The target is an ARC6 IMS domain-containing protein from Calotrichaceae, possibly just one domain of it: MKAASIIETAEHPTNDQLCTIARTYILEEHARVGDRIYYWDNWNISVGANSSASEPTLDNDTYSWATTLSCDITNIEVSERNDIEQEYLVTVAADITVGSGSNSNLSETENQEIEYEKHVFFCYIKSIQGDYLVTSVEE

The starting binder is an antibody Fv: VH: EVQLVESGGGLIQPGGSLRLSCAASGFTFDRSLISWVRQAPGKGLEWVSVILGLGTINYADSVKGRFTISRDNSKNTLYLQMSSLRAEDTAVYYCARQENLGLAYWGQGTMVTVSS VL: DIQMTQSPFTLSASVGDRVTITCRASQSVFAFLNWYQQKPGKAPKLLIYAVDKLQSGVPSRFSGSESGTDFTLTISSLQPEDFATYYCQQSRRTPYTFGQGTKVEIK

A model of the two together, with the target as the first chain:
Amino acid sequence: MKAASIIETAEHPTNDQLCTIARTYILEEHARVGDRIYYWDNWNISVGANSSASEPTLDNDTYSWATTLSCDITNIEVSERNDIEQEYLVTVAADITVGSGSNSNLSETENQEIEYEKHVFFCYIKSIQGDYLVTSVEE
Amino acid sequence: EVQLVESGGGLIQPGGSLRLSCAASGFTFDRSLISWVRQAPGKGLEWVSVILGLGTINYADSVKGRFTISRDNSKNTLYLQMSSLRAEDTAVYYCARQENLGLAYWGQGTMVTVSS
Amino acid sequence: DIQMTQSPFTLSASVGDRVTITCRASQSVFAFLNWYQQKPGKAPKLLIYAVDKLQSGVPSRFSGSESGTDFTLTISSLQPEDFATYYCQQSRRTPYTFGQGTKVEIK
């Protein structure tokens, strides 16, 4: 689910509305808790990408993966408001746990390493044709 | 290569005015967070002012109403207009650019001396 | 405003010593805590950002940690080039306050 899009109104968004838009985007579009991303070492991958949300099916391929296991937002607040230009910055502090691993054969899928990361995300929100959208996330 | 070069420092009498410039190169200047930070001789660092990414301006209480930060994106230059200067404003003035959460790039500083 | 209180003000140490500098924030600063090194006549240099992340080019003997509102910079084995003044800074809310500094001197 995308960050909420709000039909443009005559009034400016509240801080709570902006934080909700940023929280939803970080959890659902940016961190994507539970989603596993697979990576190949194979330089011959014909699709032009070396990562995928789908587990590789090629025989005897060696690949790795990373999964965001949790994203605990420890602070979220609006750090800038420009109501004239309808631009907003929401700062999100999160503790993120990432599980990773690799397989020598396609038989192993369990995480082999757990990493604990502290992140700060700068979520820029703009009004675009009546909707308030996250237009970029920077770290 | 990121570079920040301060200029405009000098000797000024109390009550005077002075404009500092910070010429930036080697990065996208728009929306970059660049702070003014000062250090009085023999003293610690004091944050002075910033223009945040969406144009919000903040000042340290010690300089509010006397100092004005501004930027000219066409010249990649940050300014600090100082007025009603006092002896306690005597310091080396640095401009410093934020990357990630910290001030990762610093100029060499420009000295402002406020003295009779 | 968020106050940053460093201790000690001055620290005498020998090459090879483990050095620990502490910074206390008057309120929660979450991940918005940075450490700087400054040598006489030079601009400050960022060492650590976001509590424990090493800035590019900073030796691995430097590390950062936190416990609540107390933050620690550690130098695991002091080198001759590490004699300098160290500052913490919070970057959560303006004014982005610095600690008063800790001067590390040769014993």

Residues are numbered sequentially along each chain. Binder residues are labelled VH or VL, and all others belong to the target.

The site lies almost entirely on strands, mixing acidic residues with hydrophobic patches. In VH, the CDR-H2 loop hydrogen bonds to target Glu80, while VH Leu54 rests against Glu80, Glu87, Tyr88, Leu89 and Tyr124. VL Phe30 and VL Phe32 cover the region around Asn75 and Thr91, and VL Arg92 and VL Arg93 pair with Glu77.

All structures and binding outcomes here are computed, and none has been measured. Each candidate is built from and compared with the template, the best design up to that point.

## Candidate 1: VH 54

As a result of changing VH leucine 54 to proline, predicted affinity is lost. Leucine packs against the target and hydrogen bonds to Glu80 through its backbone, whereas the proline variant has no reliable pose. Proline lacks an amide hydrogen and constrains the loop, either of which could disturb that arrangement.

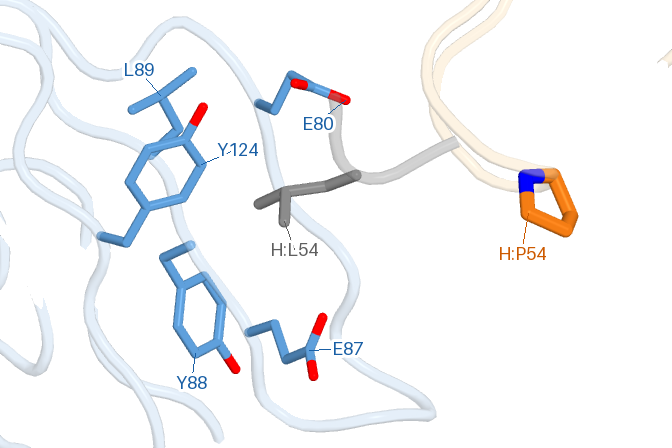
VH leucine 54 to proline is overlaid on the template pose near Glu80, Leu89 and Tyr124, with the old side chain gray, the new one orange and target residues blue. These views use one predicted model apiece and draw its polar contacts as dashes; the text counts only contacts that most of the models share.

## Candidate 2: VH 54 and VL 93

Mutating VH leucine 54 to tryptophan and VL arginine 93 to tyrosine compromises predicted affinity. No clear binding mode emerges. Tryptophan may crowd the leucine's spot, and tyrosine cannot keep the salt bridge to Glu77, but their effects cannot be separated.

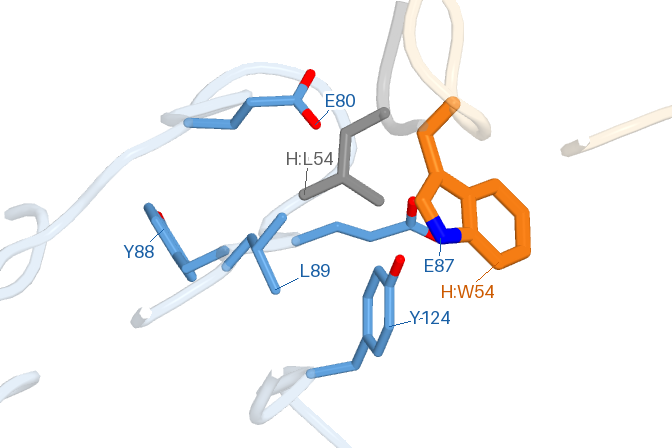
VH leucine 54 to tryptophan is overlaid on the template pose beside Glu87, Leu89 and Tyr124.

## Candidate 3: VH 52, VH 54 and VL 32

Changing VH leucine 52 to serine, VH leucine 54 to tyrosine and VL phenylalanine 32 to aspartate weakens modelled binding. The placement becomes uncertain. VH Leu52 lies against Glu80 and VL Phe32 against Thr91 and Val120, so the combination may give up too much nonpolar contact.

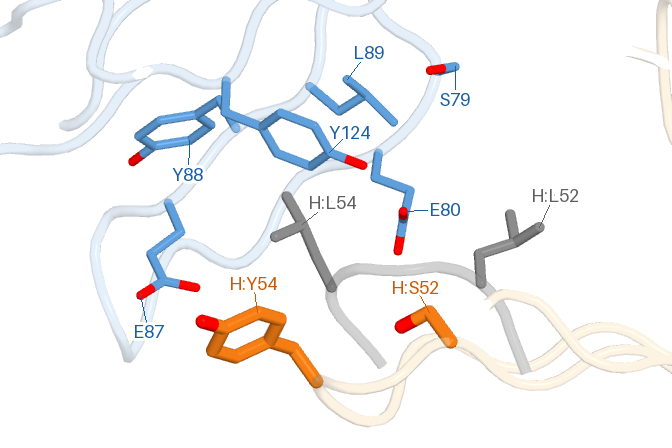
VH leucine 54 to tyrosine and VH leucine 52 to serine are overlaid on the template pose near Ser79, Glu80 and Tyr124.

## Candidate 4: VL 92

With VL arginine 92 changed to tyrosine, predicted affinity is neither gained nor lost. The salt bridge to Glu77 gives way to a hydrogen bond with the same residue, plus packing against it and Asn75. The trade appears about even, and the template keeps its arginine.

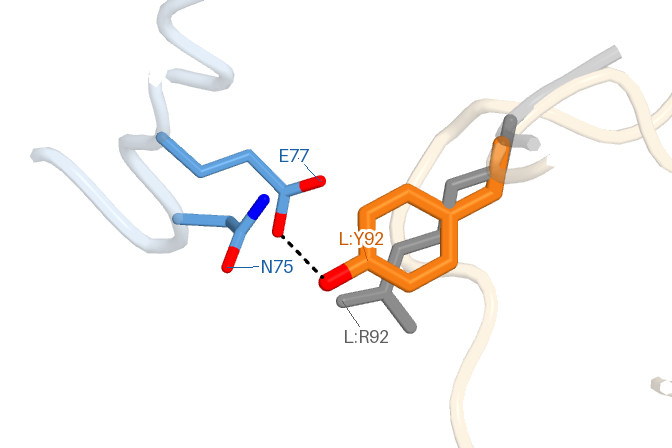
VL arginine 92 to tyrosine is shown with Asn75 and Glu77.

## Candidate 5: VH 54

The VH leucine 54 to tyrosine mutation, on its own, reduces predicted affinity. The leucine's snug fit is replaced by an unresolved pose. Perhaps tyrosine's hydroxyl is hard to accommodate among these neighbours, though no contacts are available to confirm it.

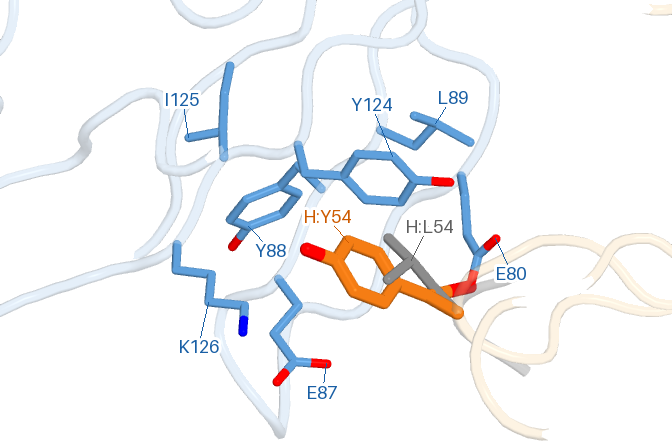
VH leucine 54 to tyrosine is shown with Glu80, Glu87, Leu89, Tyr124 and Lys126.

## Candidate 6: VH 53, VH 54 and VL 32

Changing VH glycine 53 to arginine, VH leucine 54 to glycine and VL phenylalanine 32 to glutamine weakens predicted binding. The Fv finds no convincing position. Both chains lose a hydrophobic contact residue, a plausible cost, but no single mutation can be blamed.

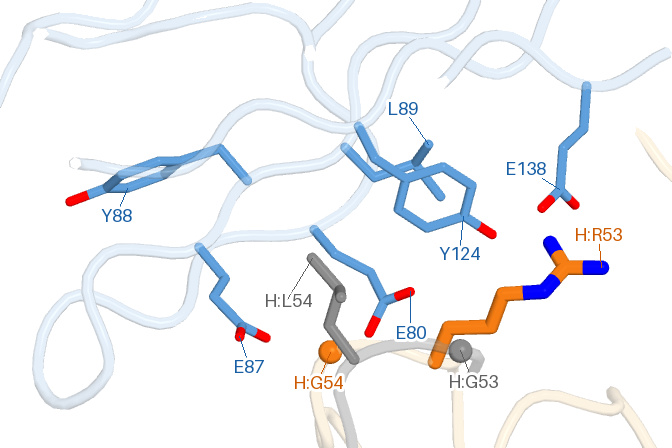
VH leucine 54 to glycine and VH glycine 53 to arginine are overlaid on the template pose near Glu80, Tyr124 and Glu138.

## Candidate 7: VH 54 and VL 30

After VH leucine 54 becomes asparagine and VL phenylalanine 30 becomes glutamine, predicted affinity falls. Again the pose is unreliable. Polar amides may be poor substitutes for the leucine against Leu89 and Tyr124 and for the ring against Thr74 and Asn75.

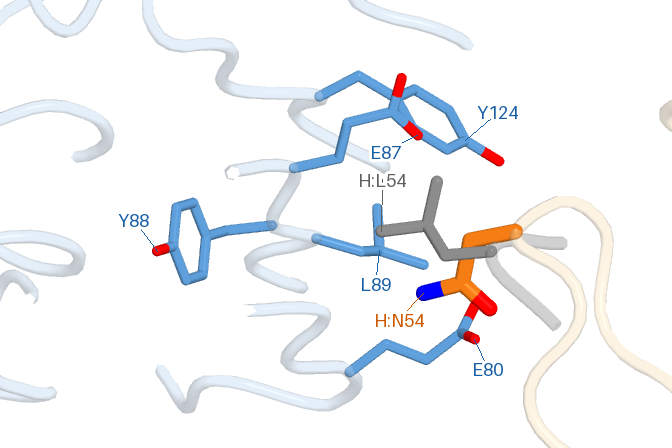
VH leucine 54 to asparagine is overlaid on the template pose among Glu80, Leu89 and Tyr124.

## Candidate 8: VH 101

The VH leucine 101 to glycine mutation boosts predicted affinity. Leucine packs against Val120 and Phe122, while glycine only grazes Phe122. However, VH Asn100 gains a backbone-to-backbone hydrogen bond with Glu139, and VL Phe32 reaches Ala93. Removing the side chain seems to let its neighbours settle closer. This becomes the template.

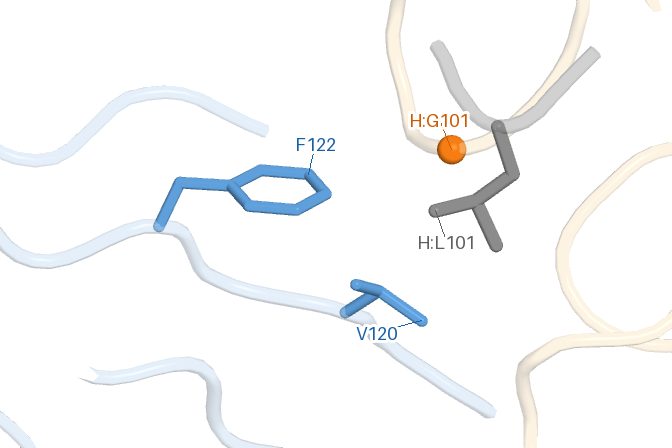
VH leucine 101 to glycine is shown with Val120 and Phe122.

## Candidate 9: VH 52 and VL 50

Changing VH leucine 52 to arginine and VL alanine 50 to glutamate greatly weakens modelled binding. The leucine sits against Glu80, and the alanine brushes Lys118 and Val120. Although both new charges look complementary, no dependable pose results, possibly because the longer side chains lack room.

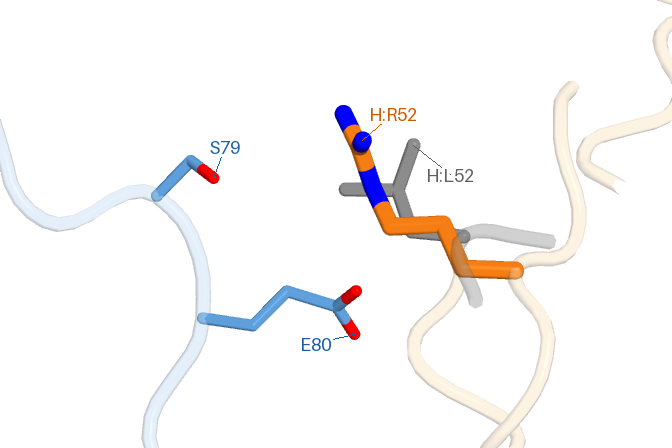
VH leucine 52 to arginine is overlaid on the template pose beside Ser79 and Glu80.

## Candidate 10: VH 54

When VH leucine 54 is changed to tyrosine in the current template, much predicted affinity is lost. As in candidate 5, the leucine's contacts give way to an uncertain placement, so VH Gly101 does not rescue this substitution.

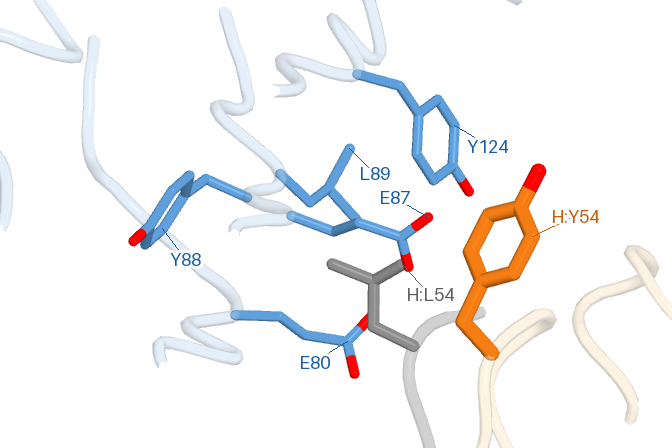
VH leucine 54 to tyrosine is overlaid on the template pose near Glu87, Tyr88 and Tyr124.

## Candidate 11: VH 33, VH 55 and VH 100

Mutating VH leucine 33 to valine, VH glycine 55 to threonine and VH asparagine 100 to aspartate severely compromises predicted affinity. The original residues respectively skim Tyr124, bond to Glu80 and bond to Glu139, but the variant has no trustworthy pose. Aspartate may repel Glu139, and threonine may strain the CDR-H2 turn.

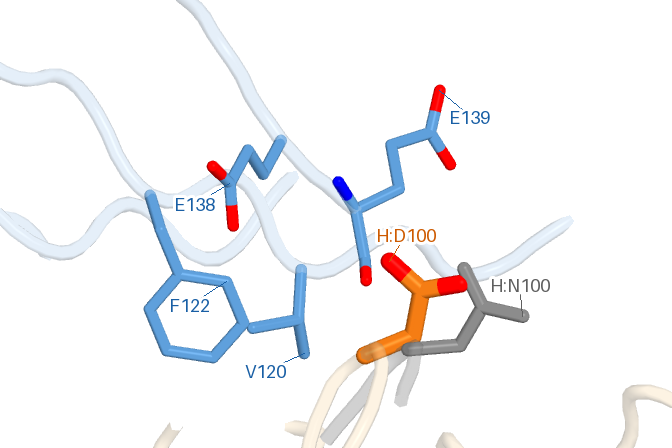
VH asparagine 100 to aspartate is overlaid on the template pose near Phe122, Glu138 and Glu139.

## Candidate 12: VL 52

Changing VL aspartate 52 to tryptophan strengthens predicted binding. Aspartate makes only glancing contact with Tyr116 and Lys118. Tryptophan lies against Glu117 and Lys118 and hydrogen bonds to the Lys118 backbone. Its broad ring probably suits the nonpolar stretches of these long side chains. The mutation joins the template.

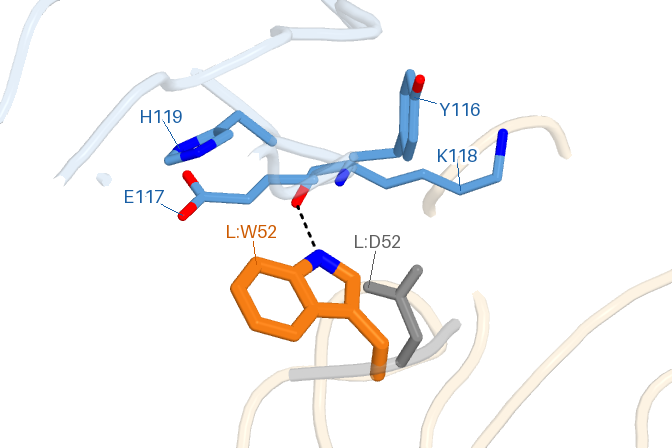
VL aspartate 52 to tryptophan is shown with Tyr116, Glu117 and Lys118.

## Candidate 13: VH 100 and VL 32

As a result of changing VH asparagine 100 to histidine and VL phenylalanine 32 to tyrosine, predicted affinity is gained. Histidine stays against Glu139, bonding to its backbone through the side chain instead of the main chain. Tyrosine keeps the ring's packing on Thr91, Ala93 and Val120 and adds hydrogen bonds to Asn75 and the Ala93 backbone. Either mutation may contribute, and both are carried forward.

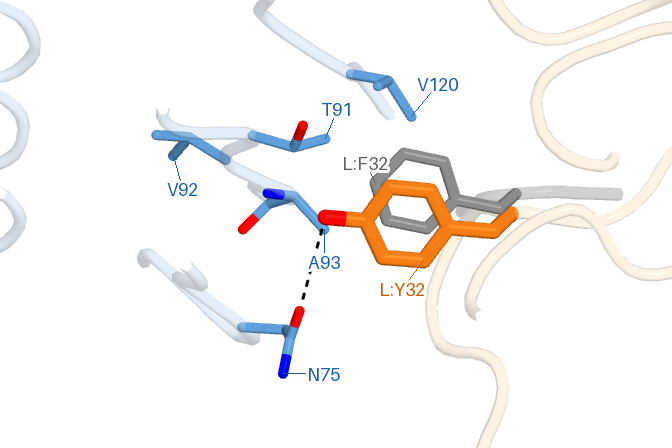
VL phenylalanine 32 to tyrosine is shown with Asn75, Thr91, Ala93 and Val120.

## Candidate 14: VL 32, VL 52 and VL 93

Mutating VL tyrosine 32 to phenylalanine, VL tryptophan 52 to aspartate and VL arginine 93 to threonine lowers predicted affinity. The tyrosine's hydrogen bonds disappear, as do the tryptophan's hold on Lys118 and the arginine's salt bridge to Glu77. A main-chain bond gained between VH His100 and Glu139 apparently cannot compensate.

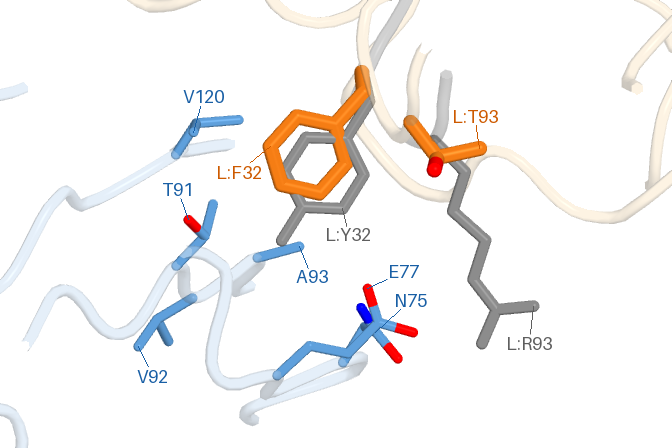
VL tyrosine 32 to phenylalanine and VL arginine 93 to threonine are shown with Asn75, Glu77 and Ala93.

## Candidate 15: VL 92

Changing VL arginine 92 to methionine weakens modelled binding. The salt bridge is lost, and methionine hardly reaches Glu77. Nearby, VL Tyr32 loses its bonds to Asn75 and Ala93. Together with candidate 4, this suggests that the position needs a polar group able to engage Glu77, though not necessarily a charge.

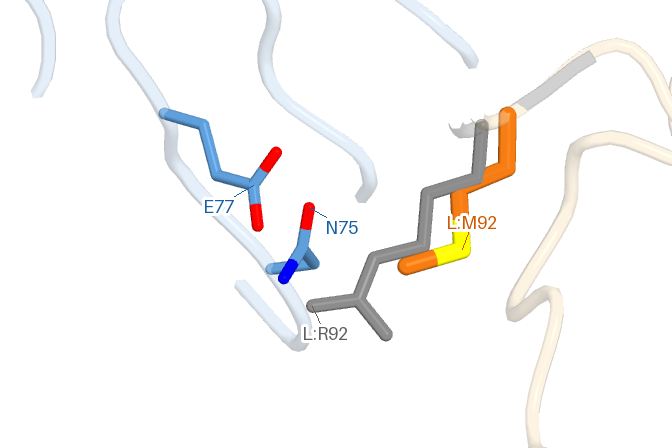
VL arginine 92 to methionine is shown with Asn75 and Glu77.

## Candidate 16: VH 53, VH 54 and VL 30

With VH glycine 53 changed to arginine, VH leucine 54 to phenylalanine and VL phenylalanine 30 to tyrosine, predicted affinity rises. Both VH positions retain their backbone bonds to Glu80. Arginine adds packing on Leu89 and Tyr124 and a hydrogen bond to Tyr124. Phenylalanine covers the leucine's patch and also reaches Asn82 and Leu89, while VL Tyr30 stays against Thr74 and Asn75.

So a ring can fit at VH 54, at least in this company, perhaps because it is entirely nonpolar. The credit cannot be divided, and all three mutations enter the template.

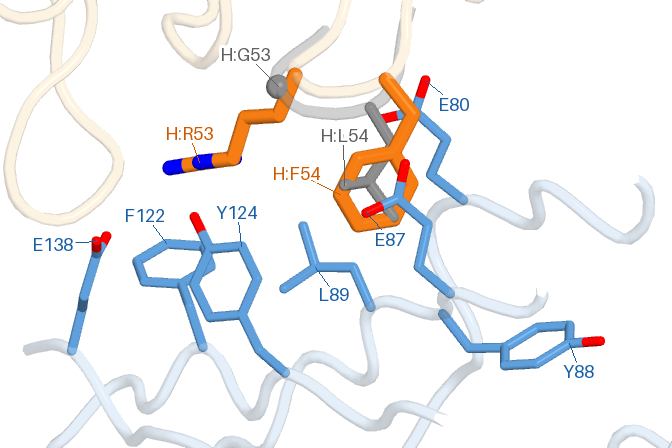
VH leucine 54 to phenylalanine and VH glycine 53 to arginine are shown with Glu80, Leu89 and Tyr124.

## Candidate 17: VL 32

The VL tyrosine 32 to valine mutation sharply compromises predicted affinity. Valine touches only Val120, giving up Asn75, Thr91 and Ala93. VL Tyr30 also slips off Thr74, and VL Val51 off Lys118, suggesting that the ring helps seat the surrounding loops.

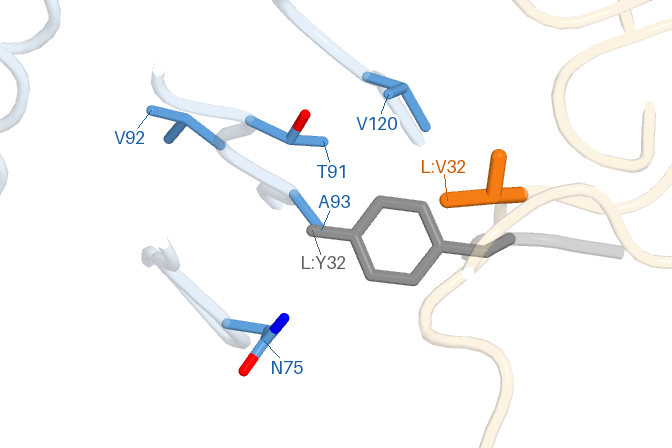
VL tyrosine 32 to valine is shown with Asn75, Thr91, Ala93 and Val120.

## The final design

Candidate 16 is the best overall, with a confidently modelled interface and far better predicted binding than the start. It carries VH Arg53, Phe54, His100 and Gly101, along with VL Tyr30, Tyr32 and Trp52.

Its sequence is: VH: EVQLVESGGGLIQPGGSLRLSCAASGFTFDRSLISWVRQAPGKGLEWVSVILRFGTINYADSVKGRFTISRDNSKNTLYLQMSSLRAEDTAVYYCARQEHGGLAYWGQGTMVTVSS VL: DIQMTQSPFTLSASVGDRVTITCRASQSVYAYLNWYQQKPGKAPKLLIYAVWKLQSGVPSRFSGSESGTDFTLTISSLQPEDFATYYCQQSRRTPYTFGQGTKVEIK

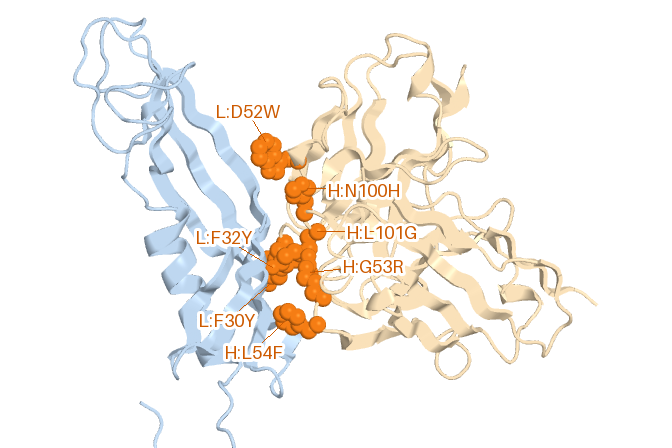
The final complex shows the target in pale blue and the binder in pale orange, with side chains that differ from the start as orange spheres.

## What this target wants

The predictions favor a CDR-H2 backbone that hydrogen bonds to Glu80, with leucine or phenylalanine at VH 54 against Leu89 and Tyr124. Phenylalanine is supported only alongside VH Arg53 and VL Tyr30. In CDR-H3, they favor glycine over leucine at VH 101 and a neutral hydrogen-bonding residue at VH 100 facing Glu139.

On VL, the preferred side chains both pack and bond: tyrosine at 32 between Asn75 and Val120, and tryptophan at 52 along Lys118. Glu77 is served by arginine at VL 93 and arginine or tyrosine at VL 92. The salt bridges from VH Arg31 to Glu87 and VL Glu66 to Lys118 also persist, although neither is tested.

The clearest things to avoid are proline or tyrosine at VH 54, valine at VL 32 and methionine at VL 92. Replacing the hydrophobic residues at VH 52, VH 54, VL 30 or VL 32 with small or strongly polar ones also fares poorly in the combinations modelled.